User: How does a binder grip a patch where exposed aromatic rings and prolines sit among aspartates and loop backbone? The site is on the chi subunit of bacterial DNA polymerase III, and my starting design is an 82-residue minibinder.

Target: MSEIRFYHLQTQDLGQALPQVLTKALSGGKRVIIRLPNDDIAEKMAAHLWTYNPDSFLPHGTKKDGFAEDQPIYITAGNDNPNKADVLITGMGVAPDDVDQFALVCEFLDGHDDAQIAAARGRWKTYKESGHAITYWQQTPTGGWEQKA

Starting binder: GPETFILTEKELSRAFKRQMAILDEEGEKEKIRLGRHAMTLLITQGKEIFELSEEDSEFLKALRKAIGEEHFEVFLEFMRNR

Modelled complex:
């Protein structure tokens, strides 16, 4: 059994929303893997996390960086777990198929993409039938999160 | 001195990122990669500088020279306790 959270993005894109989740995960001593559609997107997200806030430091890497076993946050287009993460994050339409391997799964959904939302409803049903604990969070106009289910 | 510079935790993070930006503009991608890894090890695993590979140390030497040894140690302590 895993805890699965759906995060319905409304007012921010994924790059704007991730830092808060990552900061909380790291402060709790968790290791994170982030799965995105391809290597170019993974590298752009990694670059964004290094530069978005000059006052923050979120240690992370990609396969281009190497040292996966040392990374508290690993960003990949693969479906493996090379940094032995406790937390799986998916975004930009990536659907996980190994949620039971993680204590926590956070699926970020683009609120402006009806196909992602529809696909997530299908996964919700499957996860519920499998006995996972599921919550659904909708982004507020100010970028916060409100639990809806 | 007359230009005494007191670095906060935030200013130390900015100094690290400035060094990375300089190396990026100079095309020193390998030094950036190794520097990020070295900082990750120091911050997340509690390693000491002497436990790092010689390759990992080049960026750290440059950073320590830029901000001073005392500020560098404060930065590491700050990052380890976050």
């Amino acid at each position: 059994m895993s805890e699965i959270r759906f995060y319905h993005l409304q007012t921010q894109d994924l790059g704007q929303a991730l830092p808060q989740v990552l900061t909380k995960a790291l402060s709790g001593g968790k290791r994170v893997i982030i799965r995105l559609p391809n290597d170019d997107i993974a590298e752009k997200m990694a670059a964004h996390l290094w530069t978005y806030n000059p006052d923050s430091f979120l240690p992370h890497g990609t396969k281009k960086d190497g040292f996966a076993e040392d990374q508290p946050i690993y960003i990949t287009a693969g479906n493996d777990n090379p940094n032995k993460a406790d937390v799986l994050i998916t975004g930009m339409g990536v659907a996980p198929d190994d949620v039971d391997q993680f204590a926590l799964v956070c699926e970020f959904l683009d609120g402006h993409d009806d196909a992602q939302i529809a696909a997530a409803r299908g996964r919700w049903k499957t996860y519920k039938e499998s006995g996972h604990a599921i919550t659904y969070w909708q982004q507020t106009p100010t970028g916060g999160w409100e639990q809806k289910a | 001195g007359p230009e005494t510079f007191i670095l906060t935790e935030k200013e130390l993070s900015r100094a690290f990122k400035r060094q990375m930006a300089i190396l990026d503009e100079e095309g020193e991608k390998e030094k950036i990669r190794l520097g990020r890894h070295a900082m990750t090890l120091l911050i997340t695993q509690g390693k000491e500088i002497f436990e790092l590979s010689e390759e990992d140390s080049e960026f750290l030497k440059a950073l320590r020279k830029a901000i001073g040894e005392e500020h560098f140690e404060v930065f590491l302590e700050f990052m380890r306790n976050r």

Advisor: It has to cover the nonpolar rings while finding partners for any polar groups it shields from water. All structures and binding effects here are predicted from computer models, not measured.

User: Could K17E/R33Q/R36V boost the binder's affinity?

Advisor: No, it is predicted to reduce binding sharply. In the parent, our best design so far, K17 on helix 1 hydrogen-bonds to the backbone of target N53 and S56. On helix 2, R33 bonds to the backbone of target D65, and R36 lies against target W50. The mutant has no reliable pose, plausibly because it sheds long, positive donors beside an acidic surface.

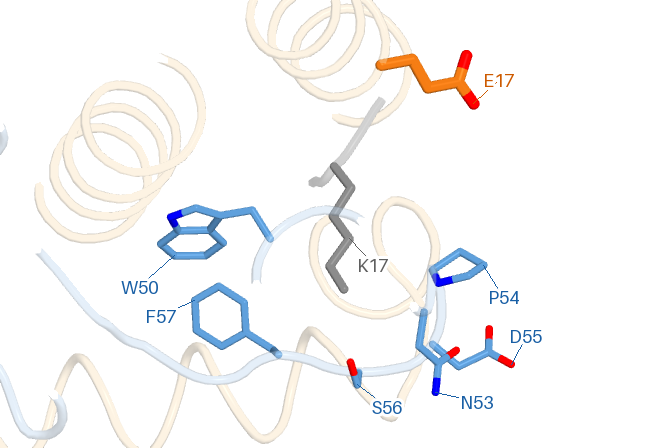
K17E overlaid on the parent's pose near target N53, P54 and S56, with the old side chain gray, the new one orange and target residues blue. In every panel, a dashed line is a polar contact in that particular model; the text counts only contacts that most of the models share.

User: Would R36W/T40R hurt how the binder sticks?

Advisor: Yes, it's predicted to hurt badly. Binder R36 normally rests on target W50, and binder T40 on target P59. No convincing complex emerges, so the bulkier replacements may crowd this patch.

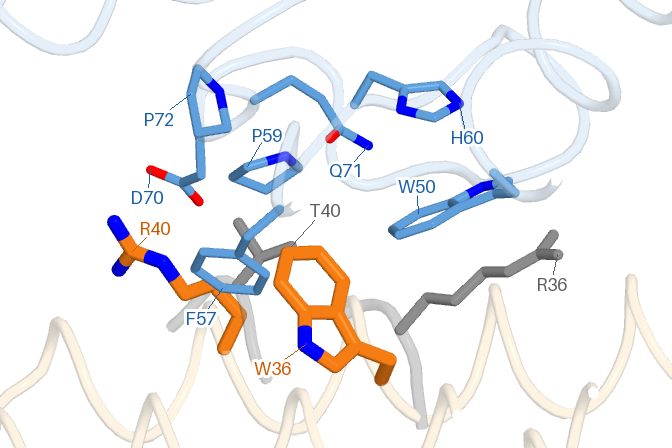
R36W/T40R with target W50, F57 and P59.

User: Tighter or looser binding after R14H/R36W/L41K?

Advisor: Far looser, by prediction, with no settled placement. Histidine probably forfeits binder R14's salt bridge to target D55, while the side chains facing target W50 and D70 also change. Any attraction between the new lysine and D70 appears insufficient.

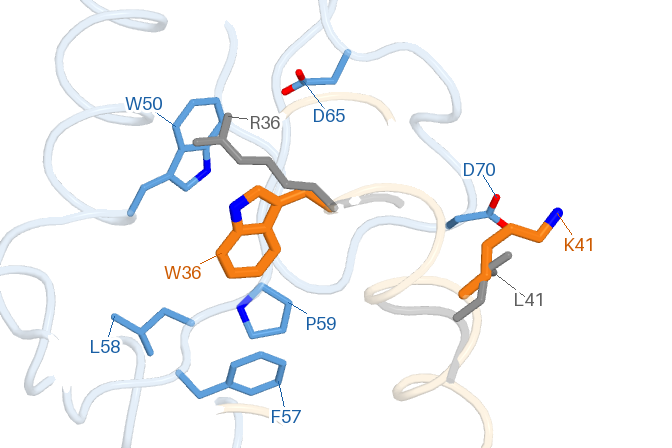
R36W and L41K with target W50, D65 and D70.

User: How would you characterise the impact of R33D/L41V on the bound state?

Advisor: The modelled complex is strongly destabilised, and its geometry is uncertain. Binder R33 lies along target D65 and F67, where aspartate would offer like charge and no side-chain donor. Valine also shortens the binder residue resting on target D70.

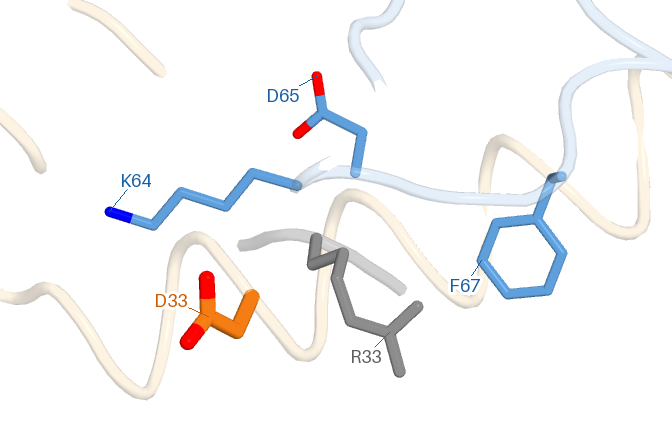
R33D overlaid on the parent's pose beside target K64, D65 and F67.

User: Could R14V/L41Y strengthen binding?

Advisor: No, binding is expected to weaken greatly, and there is no dependable pose. Valine cannot replace binder R14's salt bridge to target D55, and tyrosine may fit poorly where binder L41 meets target D70.

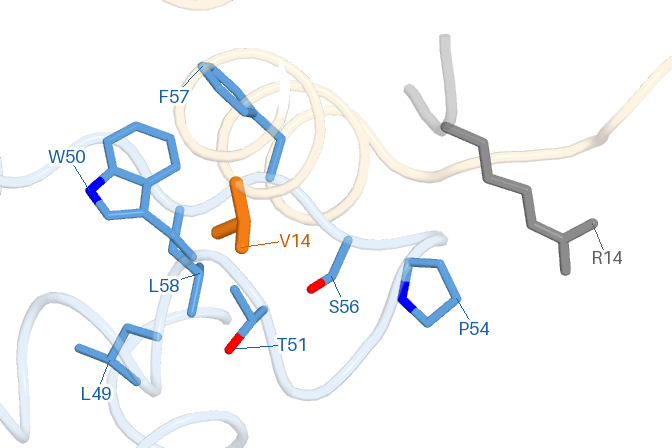
R14V overlaid on the parent's pose, with target P54, S56 and F57.

User: Would R36W/H37G hurt the binder's hold?

Advisor: Yes, a severe loss is predicted, with no clear docking arrangement. Binder H37 touches target F67 and hydrogen-bonds to target D70. Glycine removes that side chain and may loosen helix 2, though the tryptophan facing target W50 could share the blame.

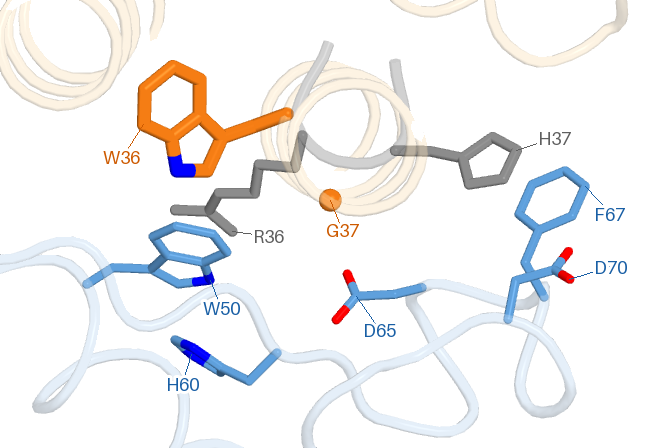
R36W/H37G with target W50, F67 and D70.

User: Tighter or looser with R36E/T40R?

Advisor: Looser in the model, and the binder sits differently. Binder position 36 trades packing on target W50 for a negative charge near target D65, which probably repels it. Binder R40 only grazes target F67, whereas threonine sits against target P59.

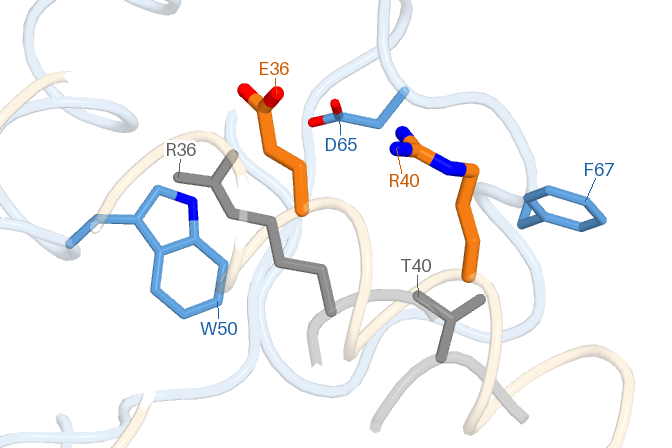
R36E/T40R near target W50, D65 and F67, with the parent overlaid on the new pose.

User: What does K10R/H37S/R82M do to the bound state?

Advisor: It is predicted to be heavily destabilised, with no trustworthy pose. Serine is probably too short to span target F67 and D70 as binder H37 does. K10R keeps the charge beside target D55, and binder loop residue R82 has no lasting contact, so H37S is the likeliest cause, though it isn't isolated.

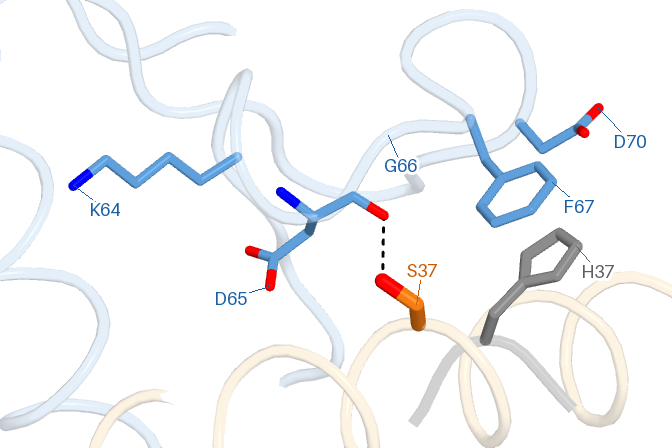
H37S with target D65, F67 and D70.

User: Could S13D/R36Y/M39K improve affinity?

Advisor: No, the predicted affinity falls steeply, and placement becomes unclear. Binder S13 hydrogen-bonds to the backbone of target P54, a donor role aspartate cannot fill. Lysine adds charge where binder M39 brushes target F57, and tyrosine replaces the arginine on target W50.

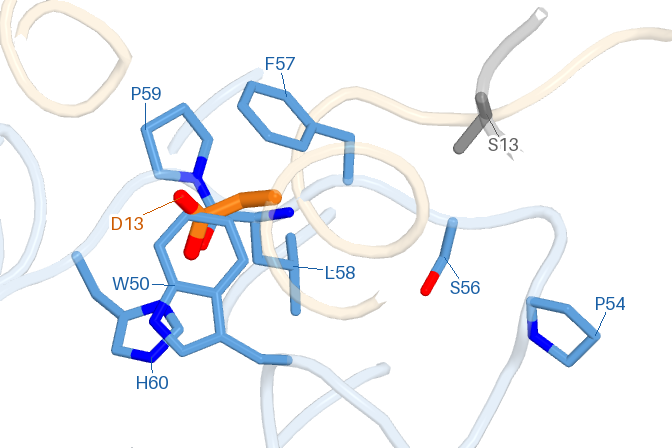
S13D overlaid on the parent's pose near target P54, S56 and F57.

User: Would I6V/K29E/K65E hurt binding?

Advisor: No, it's predicted to help, actually, and this mutant becomes the parent. These binder positions, in strand 1, helix 2 and helix 3 respectively, make no persistent target contact before or after. Elsewhere, binder M39 settles onto target F57, while binder Q45 loses its hydrogen bond to target D70. The contacts don't reveal which substitution helps or why.

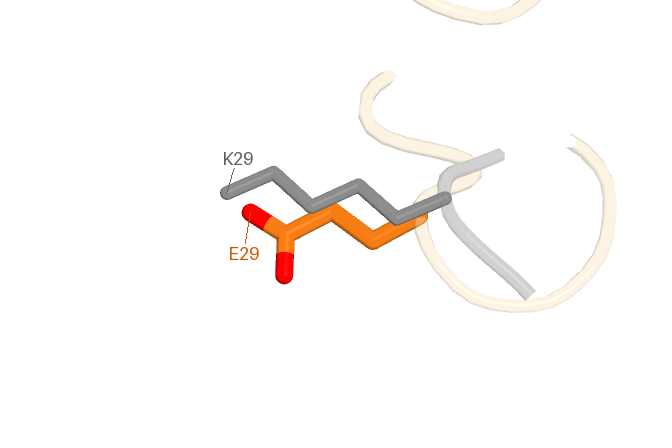
K29E, with no target residue close enough to draw.

User: Tighter or looser after K17F/R33S?

Advisor: Much looser is the prediction, without a credible pose. In the new parent, K17 bonds to the backbone of target W50, N53 and S56, which phenylalanine's ring cannot do. Serine at binder position 33 probably falls short of target D65 and F67.

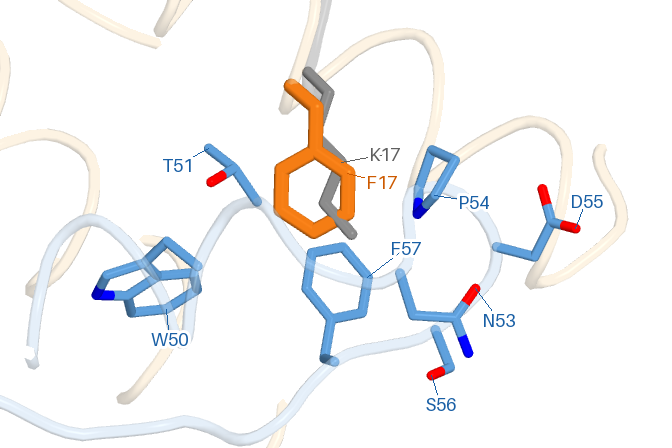
K17F with target W50, N53 and S56.

User: How does E9P/F16R affect the complex?

Advisor: It is expected to be greatly destabilised, with no well-defined arrangement. Binder E9 lies against target S56 and F57, and binder F16 against target W50 and F57. Proline may disturb helix 1, while arginine puts charge into an aromatic cluster.

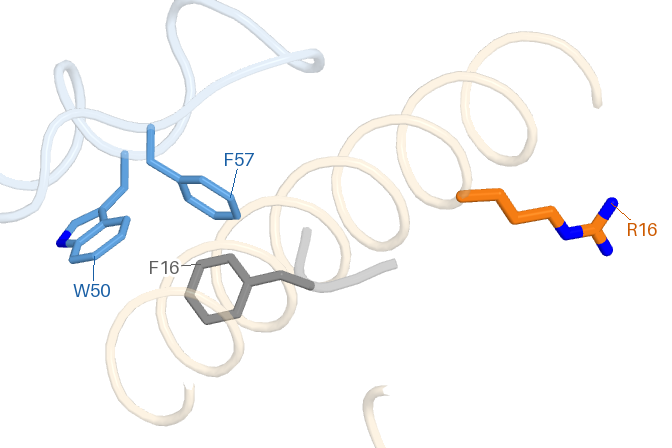
F16R overlaid on the parent's pose beside target W50 and F57.

User: Could R36L/I43L boost binding?

Advisor: No, it is predicted to reduce binding a great deal. Binder L36 still meets target W50, but L43 keeps only target F57, where isoleucine also reaches P59. Binder T40 gains target P72, yet binder S13 loses its bond to target P54, and binder R33 and H37 stop packing against target F67 and D70, respectively. Local changes in shape seem to spread across the interface.

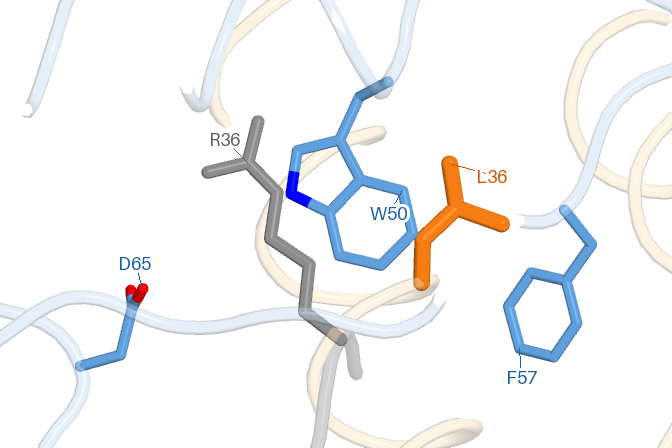
R36L with target W50, F57 and D65.

User: Would K17Y/R33W/L34I weaken the grip?

Advisor: Yes, it's predicted to weaken drastically, and no binding mode stands out. The rings probably cannot reproduce the bonds from binder K17 and R33 to the target backbone. Isoleucine also reshapes the binder side chain that meets target F67.

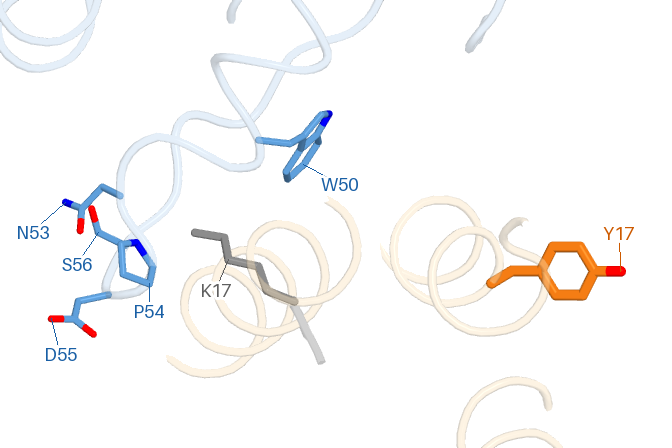
K17Y overlaid on the parent's pose near target W50, N53 and S56.

User: Tighter or looser with R33N/Q45L?

Advisor: Far looser, as modelled, with the pose unresolved. Binder Q45 only skims target D70 in this parent, so suspicion falls mainly on R33N. Asparagine can donate hydrogen bonds, but lacks arginine's reach and charge near target D65.

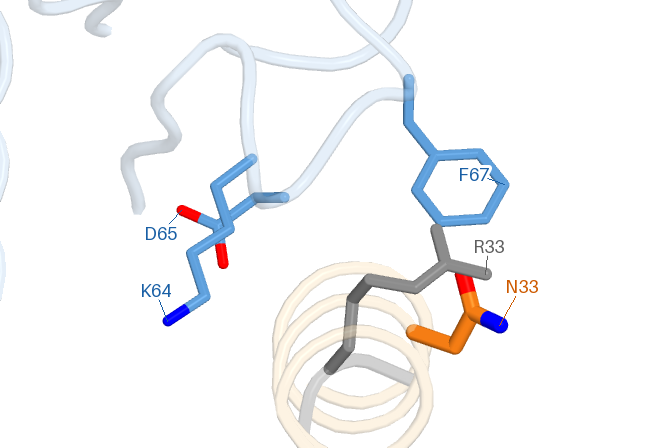
R33N overlaid on the parent's pose beside target K64, D65 and F67.

User: How would you characterise the bound state after L34Y/M39S?

Advisor: It is destabilised in the prediction, and the pose shifts. Binder Y34 loses leucine's contact with target F67, while binder S39 touches target W50 and P59 instead of F57. Poorer nonpolar cover of those phenylalanines may explain the loss.

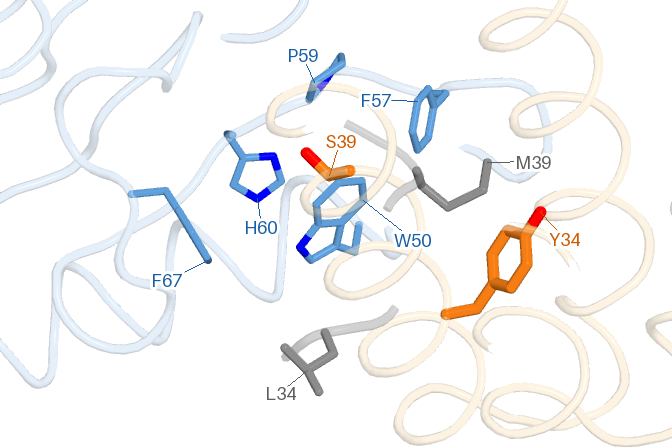
L34Y/M39S with target W50, F57, P59 and F67.

User: Could Q19L/G35A raise affinity?

Advisor: Yes, it is predicted to boost binding greatly, and both substitutions are kept. Neither binder position steadily touches the target, before or after. Elsewhere, binder E9 gains a hydrogen bond to the backbone of target F57, and binder K17 now packs against that residue. Leucine and alanine favour helices and may steady helices 1 and 2, but their separate effects are unknown.

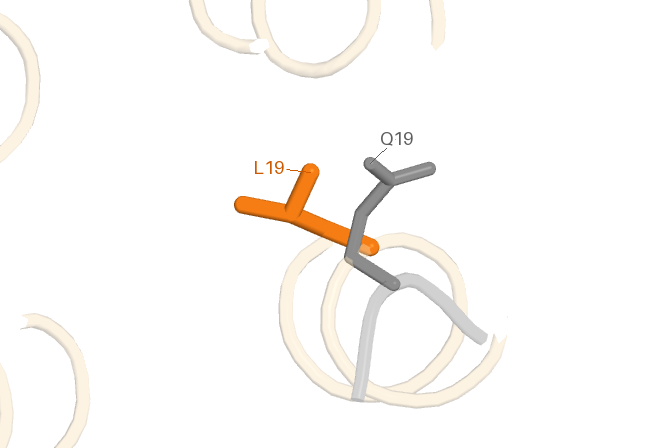
Q19L, with no target residue near enough to show.

User: Which design comes out best overall?

Advisor: The one carrying I6V/Q19L/K29E/G35A/K65E, which has a confidently modelled interface and is predicted to bind far better than the start.

Final binder: GPETFVLTEKELSRAFKRLMAILDEEGEEEKIRLARHAMTLLITQGKEIFELSEEDSEFLKALREAIGEEHFEVFLEFMRNR

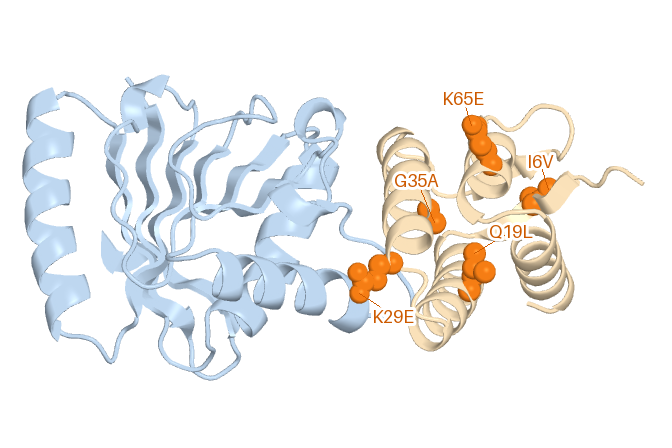
The final complex, with the target pale blue, the binder pale orange and side chains that differ from the start as orange spheres.

User: So what does this target want from a binder?

Advisor: The predictions favour a nonpolar centre flanked by hydrogen-bond donors and positive charge, though substitutions come in groups here, so individual roles are inferred. Binder F16, M39 and I43 cover target F57, compact binder T40 and T44 meet target P59 and P72, and binder L34 covers target F67.

On binder helix 1, small polar S13 and long cationic K17 bond to the target backbone between W50 and S56, E9 bonds to that of target F57, and R14 pairs with target D55. On helix 2, the favoured residues are arginine at 33 for target D65, arginine at 36 for target W50, and histidine at 37 for target F67 and D70.

The models argue against shortening those donors, swapping them for acids or bulky rings, or adding charge to the centre. Every mutant that alters a contacting side chain fares worse, so they favour preserving this face and varying positions away from it, where substitutions may support its shape.